Scientist: The target is a DUF2493 domain-containing protein from Nocardiopsaceae: MRIIVTGGRHYTDREVVAWELLAIAVQFGPGEHITLVHGDASGADRLAASVAARAGWTTEAHPARWKTEGRAAGPFRNQRMADAGADLCIAFPGGQGTADMVRRAKTAGIPVRLVA

The starting design is an antibody Fv: VH: QVQLVQSGAEVKKPGASVKVSCKASGYTSTFYSMNWVRQAPRQGLEWMGMILFRKDYTRYAQKFKDRVTMTRDTSTSTVYMELSSLRSEDTAVYYCARVDLDLSFNFTLKYWGQGTLVTVSS VL: DIVMTQTPLSLSVTPGQPASISCRSSESLVDSNGNNYLYWYLHKPGQPPQLLIYLASNRASGVPDRFSGSGSGTDFTLKISRVEAEDVGVYYCMQALDSSMTFGGGTKVEIK

Here is the predicted structure of the unmutated complex.
Amino acid sequence: MRIIVTGGRHYTDREVVAWELLAIAVQFGPGEHITLVHGDASGADRLAASVAARAGWTTEAHPARWKTEGRAAGPFRNQRMADAGADLCIAFPGGQGTADMVRRAKTAGIPVRLVA
Amino acid sequence: QVQLVQSGAEVKKPGASVKVSCKASGYTSTFYSMNWVRQAPRQGLEWMGMILFRKDYTRYAQKFKDRVTMTRDTSTSTVYMELSSLRSEDTAVYYCARVDLDLSFNFTLKYWGQGTLVTVSS
Amino acid sequence: DIVMTQTPLSLSVTPGQPASISCRSSESLVDSNGNNYLYWYLHKPGQPPQLLIYLASNRASGVPDRFSGSGSGTDFTLKISRVEAEDVGVYYCMQALDSSMTFGGGTKVEIK
């Protein structure tokens, strides 16, 4: 089971992140192995990775390559995450980078869960 | 201290529906699932399904999925289980049971309601 | 659905003697981290079920140490080292490996 997380770089609500990931565990059962796939950004990605690590989930980071890809690094990273595939994308509140990840997940046929 | 208080006993005719309530009090968190378990006379325990309290997400046992509906009212800390098209075989004590959600991902039915007797007879 | 099979169906035990209850699942209950999603409950007449053992071997808060759980994969055991009168009731194993749950058929424990 592979879960993509996206959200704002300034997102700070740890309780919401923890609760949404716990809800996924309830839905799929604790016996299901889960890999948390994230863009290794501050905010939502870091919070989700921290919660996943405490839960014993595998984490898979996809850092943007700002040095070599410049302004396209975020979108290219998001496309690599979508191309690797996932069973669910969960999106916490965020900006244009979050909206970009959601669009790419939808185009790849990955179900998207938006957190308000 | 968490307490689960269920609605009172009910007598129903075949083909009717029943709606049993389960109210939580003494809470420390809203991060939980409410599960429904029944026991017919001289039978074992049978899981019927669950609802997440904070998110309107449900999962039903295959046996009941066409007849059971679980809902919640967050303003009153109450969960409901409705079973339709009742048959005599649905005569049972119905329990609500709570799983607290935390990072251990432990699926322990820790807190139980007192049970609600539903009798289905002509 | 994962089928849970308990044996025996009933036990009649002299006070102070040990008791042992077996539970077998149709599928392995172990996850990739080595946890076994197997639970034991006691159901006394007139009371709701109470948790005894979680994750195969851990005693719930307030459960006496005469109760112990063991096993892994598909085969699990609940032991009572010395049965007391308050231990009378029906014992159930339960699996919760996925988001669905199933109970064993139950084992009635009585005092001789």

How does it sit, numbering each chain sequentially?

Colleague: Structures and binding effects here are computed, not measured, and may be mistaken. Binder residues carry VH or VL; all others are the target's.

The VH loops cover a target helix. VH Phe31, VH Arg54 and VH Lys55 surround Trp19, and the lysine forms a salt bridge with Glu20. CDR-H3 lays hydrophobic side chains around Leu22 and Val26, while VL meets the following loop at Pro30, Gly31 and His33.

Scientist: With that as the working design, is VH F105Y worth it?

Colleague: Probably not; binding is predicted to fall. VH Phe105 lies against Leu22, Ala25, Ala55 and Trp57. The tyrosine variant cannot be placed reliably, but a hydroxyl may be costly in such nonpolar surroundings.

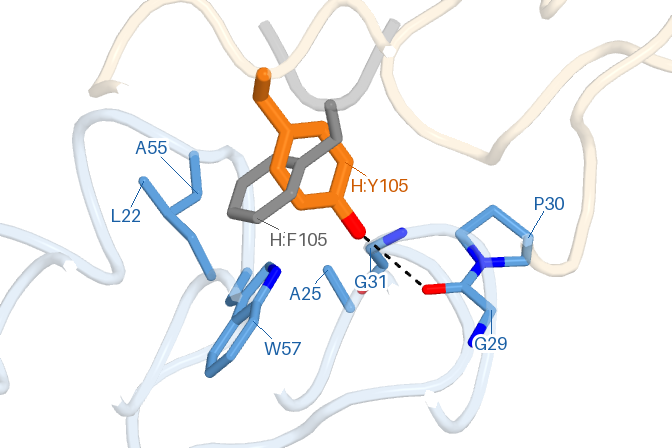
VH F105Y near Leu22, Ala25, Ala55 and Trp57, with the old side chain gray, the new one orange and target residues blue. Dashes in these pictures mark polar contacts in a single prediction; the description keeps to bonds found in a majority of the models.

Scientist: Is VH L101V a favourable swap?

Colleague: No, it is predicted to be unfavourable. VH Leu101 rests on Val26. The shorter valine may not reach as well, though its pose is too uncertain to tell.

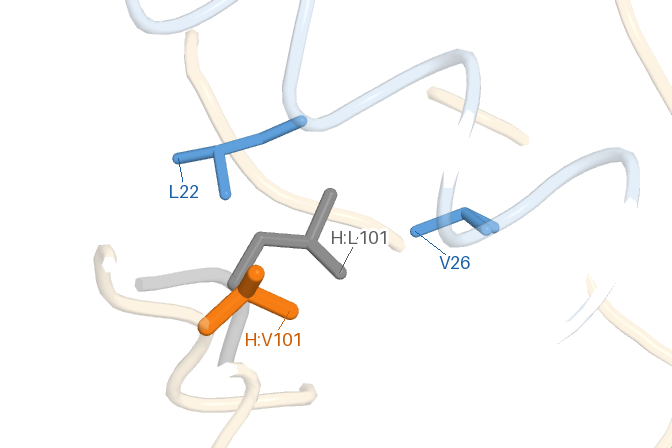
VH L101V near target Leu22 and Val26.

Scientist: Should I expect VL L97M to boost binding?

Colleague: No, expect no change. Both residues touch Gly31 and make a backbone-to-backbone hydrogen bond with it, which needs no particular side chain.

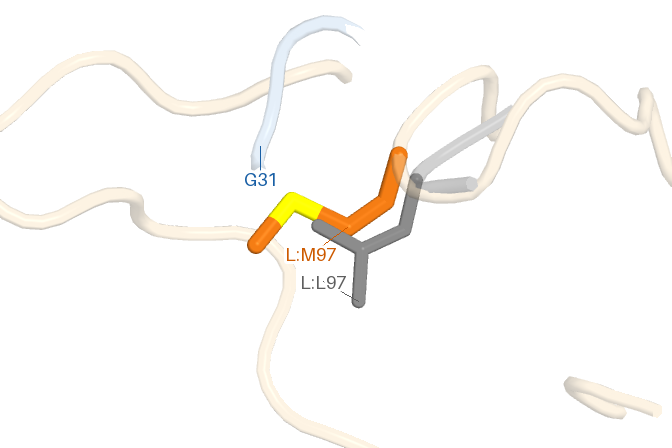
VL L97M beside target Gly31.

Scientist: Give me a call on VH Y57F: keep, cut, or indifferent?

Colleague: Keep; predicted binding improves, so it enters the working design. Either ring lies against Gln27 from CDR-H2. Shedding the hydroxyl may make the ring easier to bury, but the contacts show no difference.

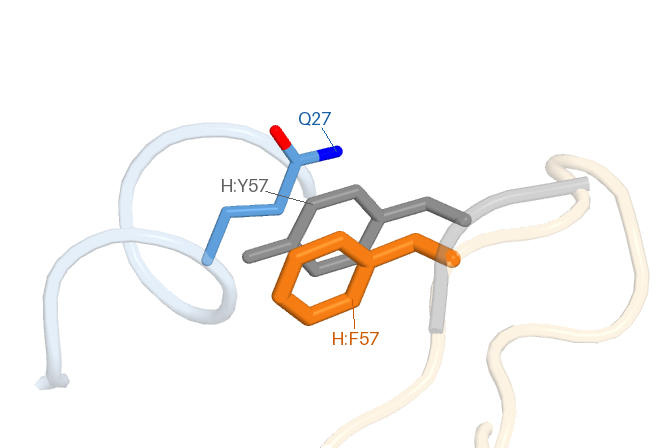
VH Y57F beside target Gln27.

Scientist: I'm thinking about VH F105V. Worth it?

Colleague: Probably not; the prediction is weaker binding. In the working design, VH Phe105 reaches Leu22 and Ala55, whereas valine meets Ala25 and Pro30. VL Ser99 gains a hydrogen bond to the Val26 backbone, and VL Asn33 loses Gly56. Valine may be too small for this space.

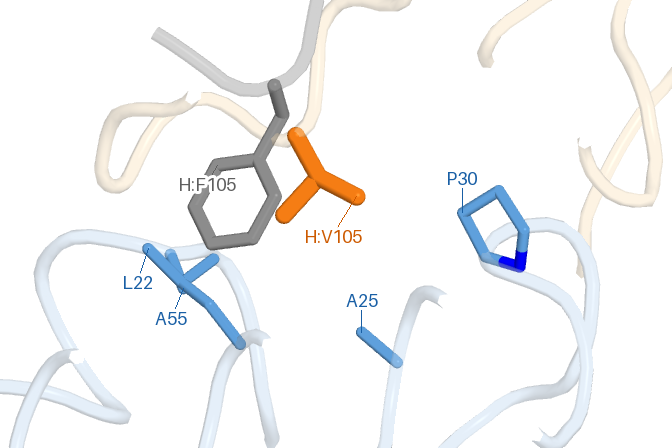
VH F105V among target Leu22, Ala25, Pro30 and Ala55.

Scientist: Could you say whether VH L103F is favourable?

Colleague: It is predicted to be neutral. VH Leu103 leans on target Arg54, while the ring reaches Ala18, Val51 and Ala55. VL Asp31 picks up Gly31, and VL Asn33 leaves Gly56. These exchanges may cancel, and the leucine stays.

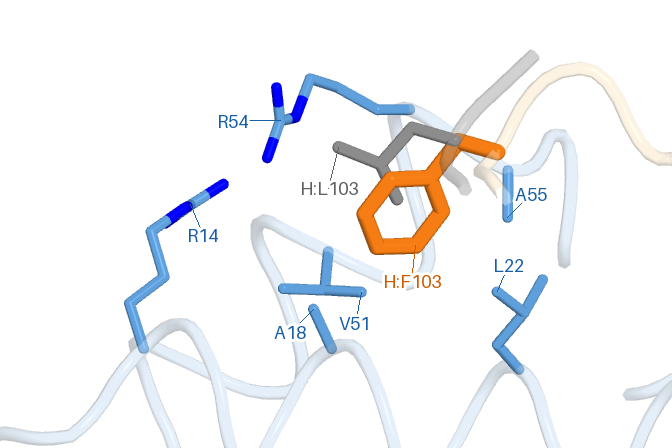
VH L103F near target Ala18, Val51, Arg54 and Ala55.

Scientist: Should I expect a boost from VH D102I+F107S?

Colleague: No, expect a steep decline. VH Asp102 only grazes Leu22, while VH Phe107 covers Val26 and Pro30. The variant has no dependable pose. Trading that ring for a small polar group is a plausible cause, but this step cannot separate the swaps.

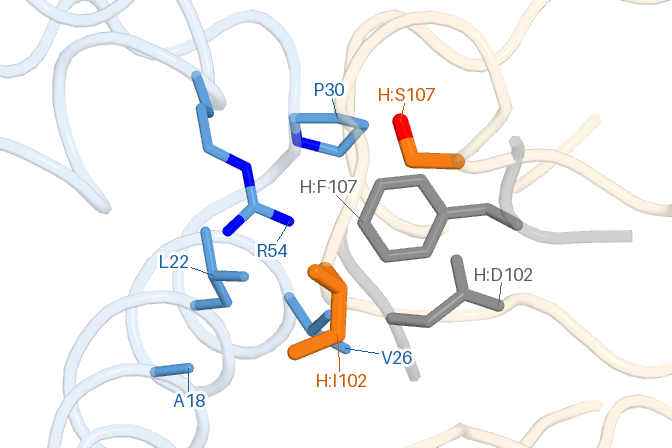
VH D102I+F107S near target Leu22, Val26 and Pro30.

Scientist: Keep, cut, or indifferent on VH F105L?

Colleague: Indifferent; computed binding is flat. Leucine preserves the ring's contacts with Leu22 and Ala55, suggesting that aromaticity is dispensable. The working design retains VH Phe105.

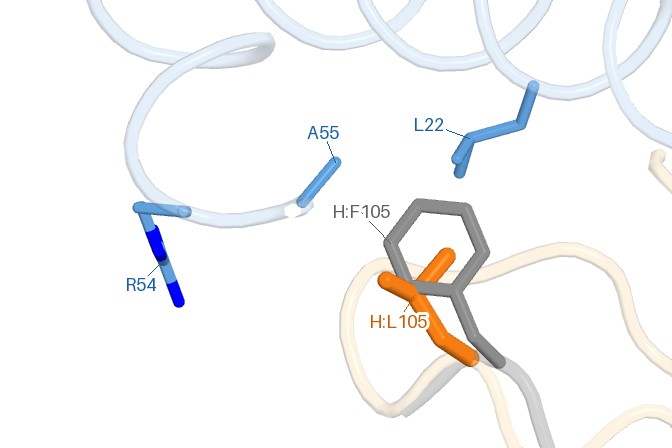
VH F105L beside target Leu22 and Ala55.

Scientist: Is VH F31Y worth making?

Colleague: Not for binding; no change is expected. Both rings sit against Glu15 and Trp19, and the hydroxyl finds no hydrogen-bond partner on the target. VH Lys55 adds contact with Ala23 without evident benefit.

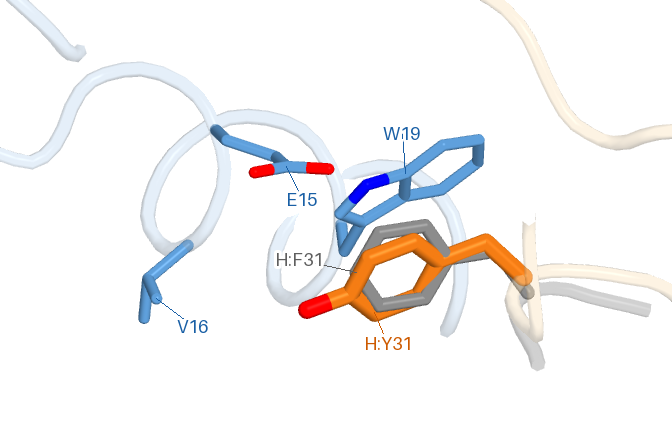
VH F31Y near target Glu15, Val16 and Trp19.

Scientist: Would VL D98Y be favourable?

Colleague: Neither favourable nor harmful, as modelled. VL Asp98 skims Gly29 and Pro30; tyrosine settles against Gly31, and VH Lys55 again picks up Ala23. Glycine offers a ring little surface, which may limit the return.

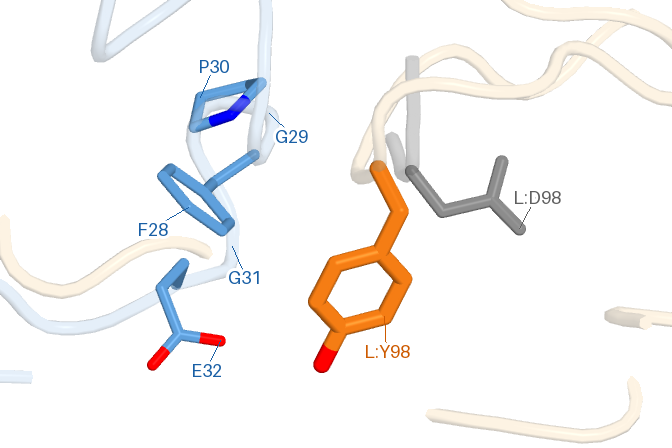
VL D98Y along target Gly29, Pro30 and Gly31.

Scientist: Should VH L103F + VL L97F boost binding?

Colleague: Yes, a boost is predicted, and both join the working design. VH Phe103 trades the leucine's contact with target Arg54 for the nonpolar Ala18, Leu22, Val51 and Ala55, and VH Leu101 also gains Leu22. VL Phe97 preserves the packing and backbone bond at Gly31. The VH swap alone is neutral, so the gain may come from the VL swap or from the pairing.

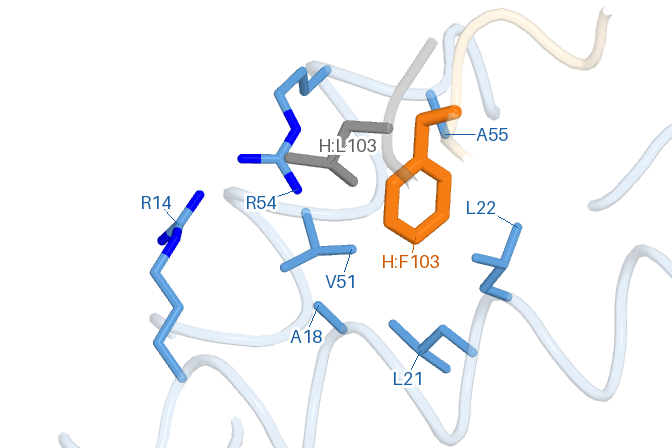
VH L103F among target Ala18, Leu22, Val51 and Ala55.

Scientist: What is your call on VL S32V?

Colleague: Indifferent; predicted binding holds level. VL Ser32 hydrogen-bonds to His33, which valine only brushes. That bond seems to add little, perhaps because water can replace it.

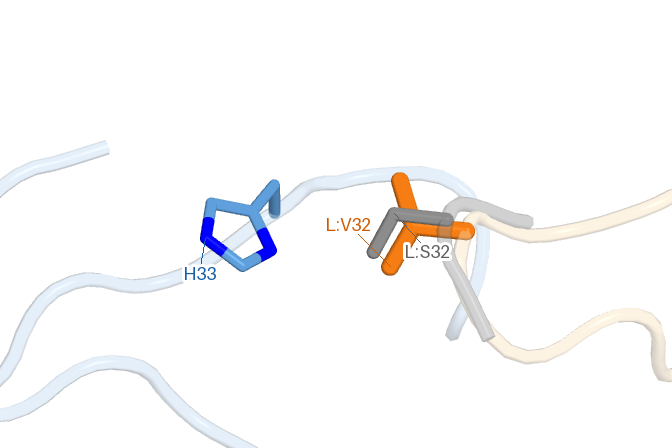
VL S32V beside target His33.

Scientist: How about VL A96S, is it worth it?

Colleague: Probably, yes. A gain is predicted, and it carries forward. Both residues make only glancing contact with Pro30, so nothing local explains it. VH Met50 now meets Val26 and VL Asp31 meets Gly31, which could reflect a small shift of the loops.

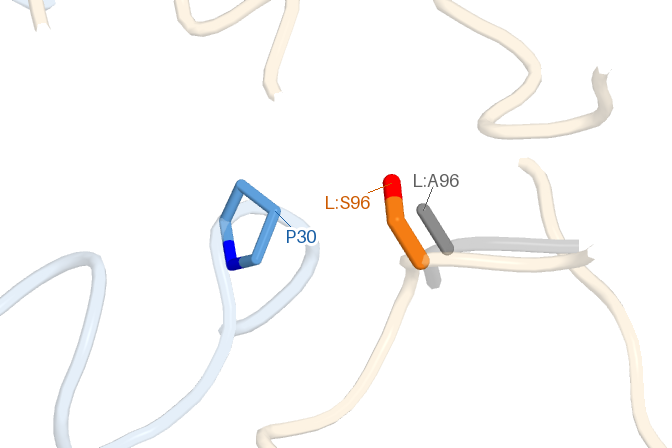
VL A96S near target Pro30.

Scientist: Is VH F105L favourable in this working design?

Colleague: Yes, it is predicted to be favourable, and it is kept. Here the ring touches Ala25, Pro30, Ala55 and Trp57, while leucine sits on Ala25, Val26 and Pro30. VH Phe103 takes over Trp57 and VL Phe97 gains Pro30, although VH Phe103 leaves Ala18, and VH Met50 and VH Leu52 leave Val26. Since the same swap is neutral earlier, it may help by making room for the added rings.

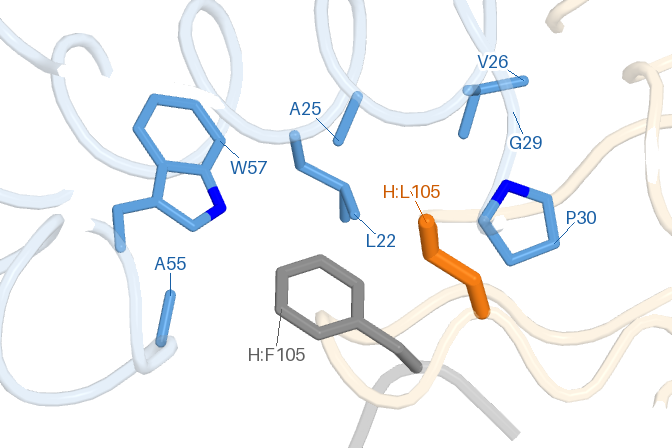
VH F105L among target Ala25, Val26, Pro30 and Trp57.

Scientist: Should I expect VH V99T to strengthen binding?

Colleague: No, expect about the same. Neither of these similarly shaped residues stays in contact with the target, and valine remains.

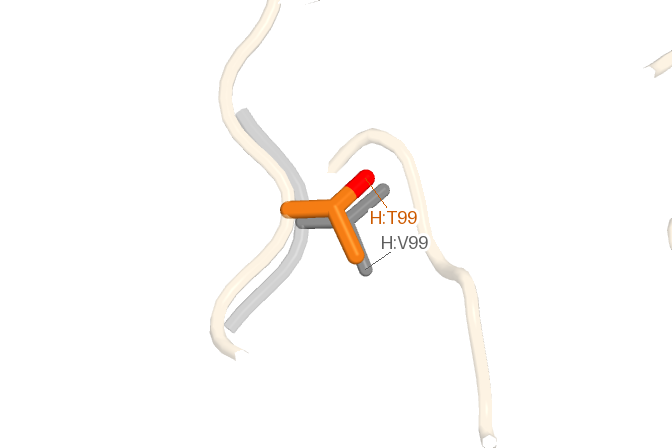
VH V99T, with no target residue close enough to draw.

Scientist: Keep, cut, or indifferent on VH L105Y?

Colleague: Cut; predicted binding worsens sharply. Tyrosine retains Ala25 and Pro30, exchanges Val26 for Gly29 and hydrogen-bonds to Trp57. However, VH Arg54 loses its salt bridge with Glu15, VH Leu101 loses Trp19, and VH Phe107 loses Val26. Accommodating the long, polar-tipped ring may unseat the wider interface.

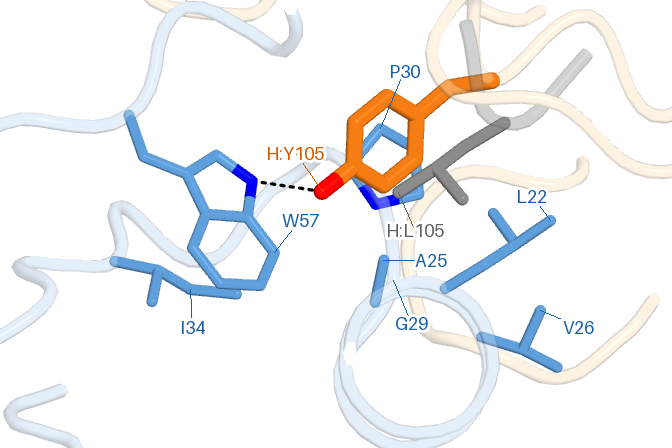
VH L105Y near target Ala25, Gly29, Pro30 and Trp57.

Scientist: Is VH F103I worth it?

Colleague: Probably not; a drop in binding is expected. VH Phe103 spans Leu21, Leu22, Val51, Ala55 and Trp57. Isoleucine gives up Leu21 and Trp57 and touches target Arg54, apparently filling the patch less well. VH Phe31 also loses Leu22 and VL Phe97 loses Pro30, though VL Ser32 regains its bond to His33.

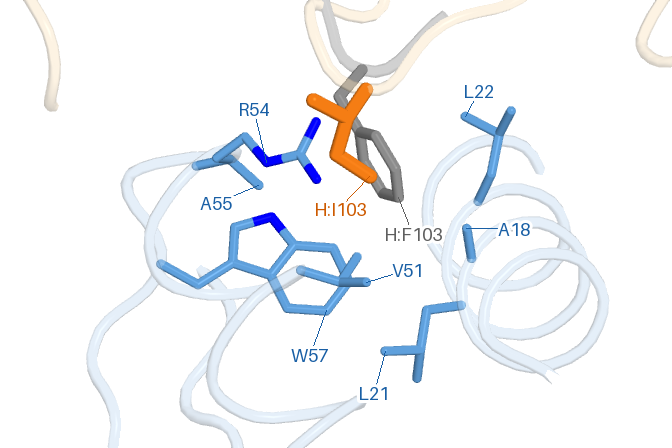
VH F103I among target Leu21, Leu22, Val51 and Trp57.

Scientist: Which variant ranks highest overall?

Colleague: The one with VH Y57F+L103F+F105L and VL A96S+L97F. It is predicted to bind far better than the start, with a confidently modelled interface.

Its sequence is: VH: QVQLVQSGAEVKKPGASVKVSCKASGYTSTFYSMNWVRQAPRQGLEWMGMILFRKDFTRYAQKFKDRVTMTRDTSTSTVYMELSSLRSEDTAVYYCARVDLDFSLNFTLKYWGQGTLVTVSS VL: DIVMTQTPLSLSVTPGQPASISCRSSESLVDSNGNNYLYWYLHKPGQPPQLLIYLASNRASGVPDRFSGSGSGTDFTLKISRVEAEDVGVYYCMQSFDSSMTFGGGTKVEIK

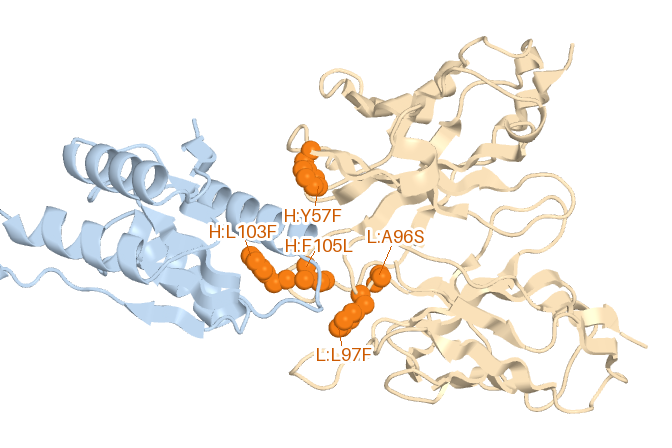
The final complex, with the target pale blue, the binder pale orange and side chains that differ from the start as orange spheres.

Scientist: What does this target want from a binder?

Colleague: The predictions favour well-fitted hydrophobic side chains in CDR-H3. That means leucine at VH 101 over Trp19, Leu22 and Val26, phenylalanine at VH 103 between the helices bearing Leu22 and Ala55, and leucine at VH 105 by Ala25 and Pro30. These choices appear coupled: VH Phe103 brings its gain alongside VL Phe97, and VH Leu105 helps in a design that already has both, plus VL Ser96.

Around that core, they favour phenylalanine at VH 57 against Gln27. The best design also encloses Trp19, pairs VH Arg54 with Glu15 and VH Lys55 with Glu20, and hydrogen-bonds to the backbone of Gln27 and Gly31.

They argue against tyrosine at VH 105, smaller beta-branched residues at VH 101, 103 or 105, and replacing VH Asp102 and VH Phe107 together with isoleucine and serine. Nonpolar fit seems to matter more here than an extra hydrogen bond.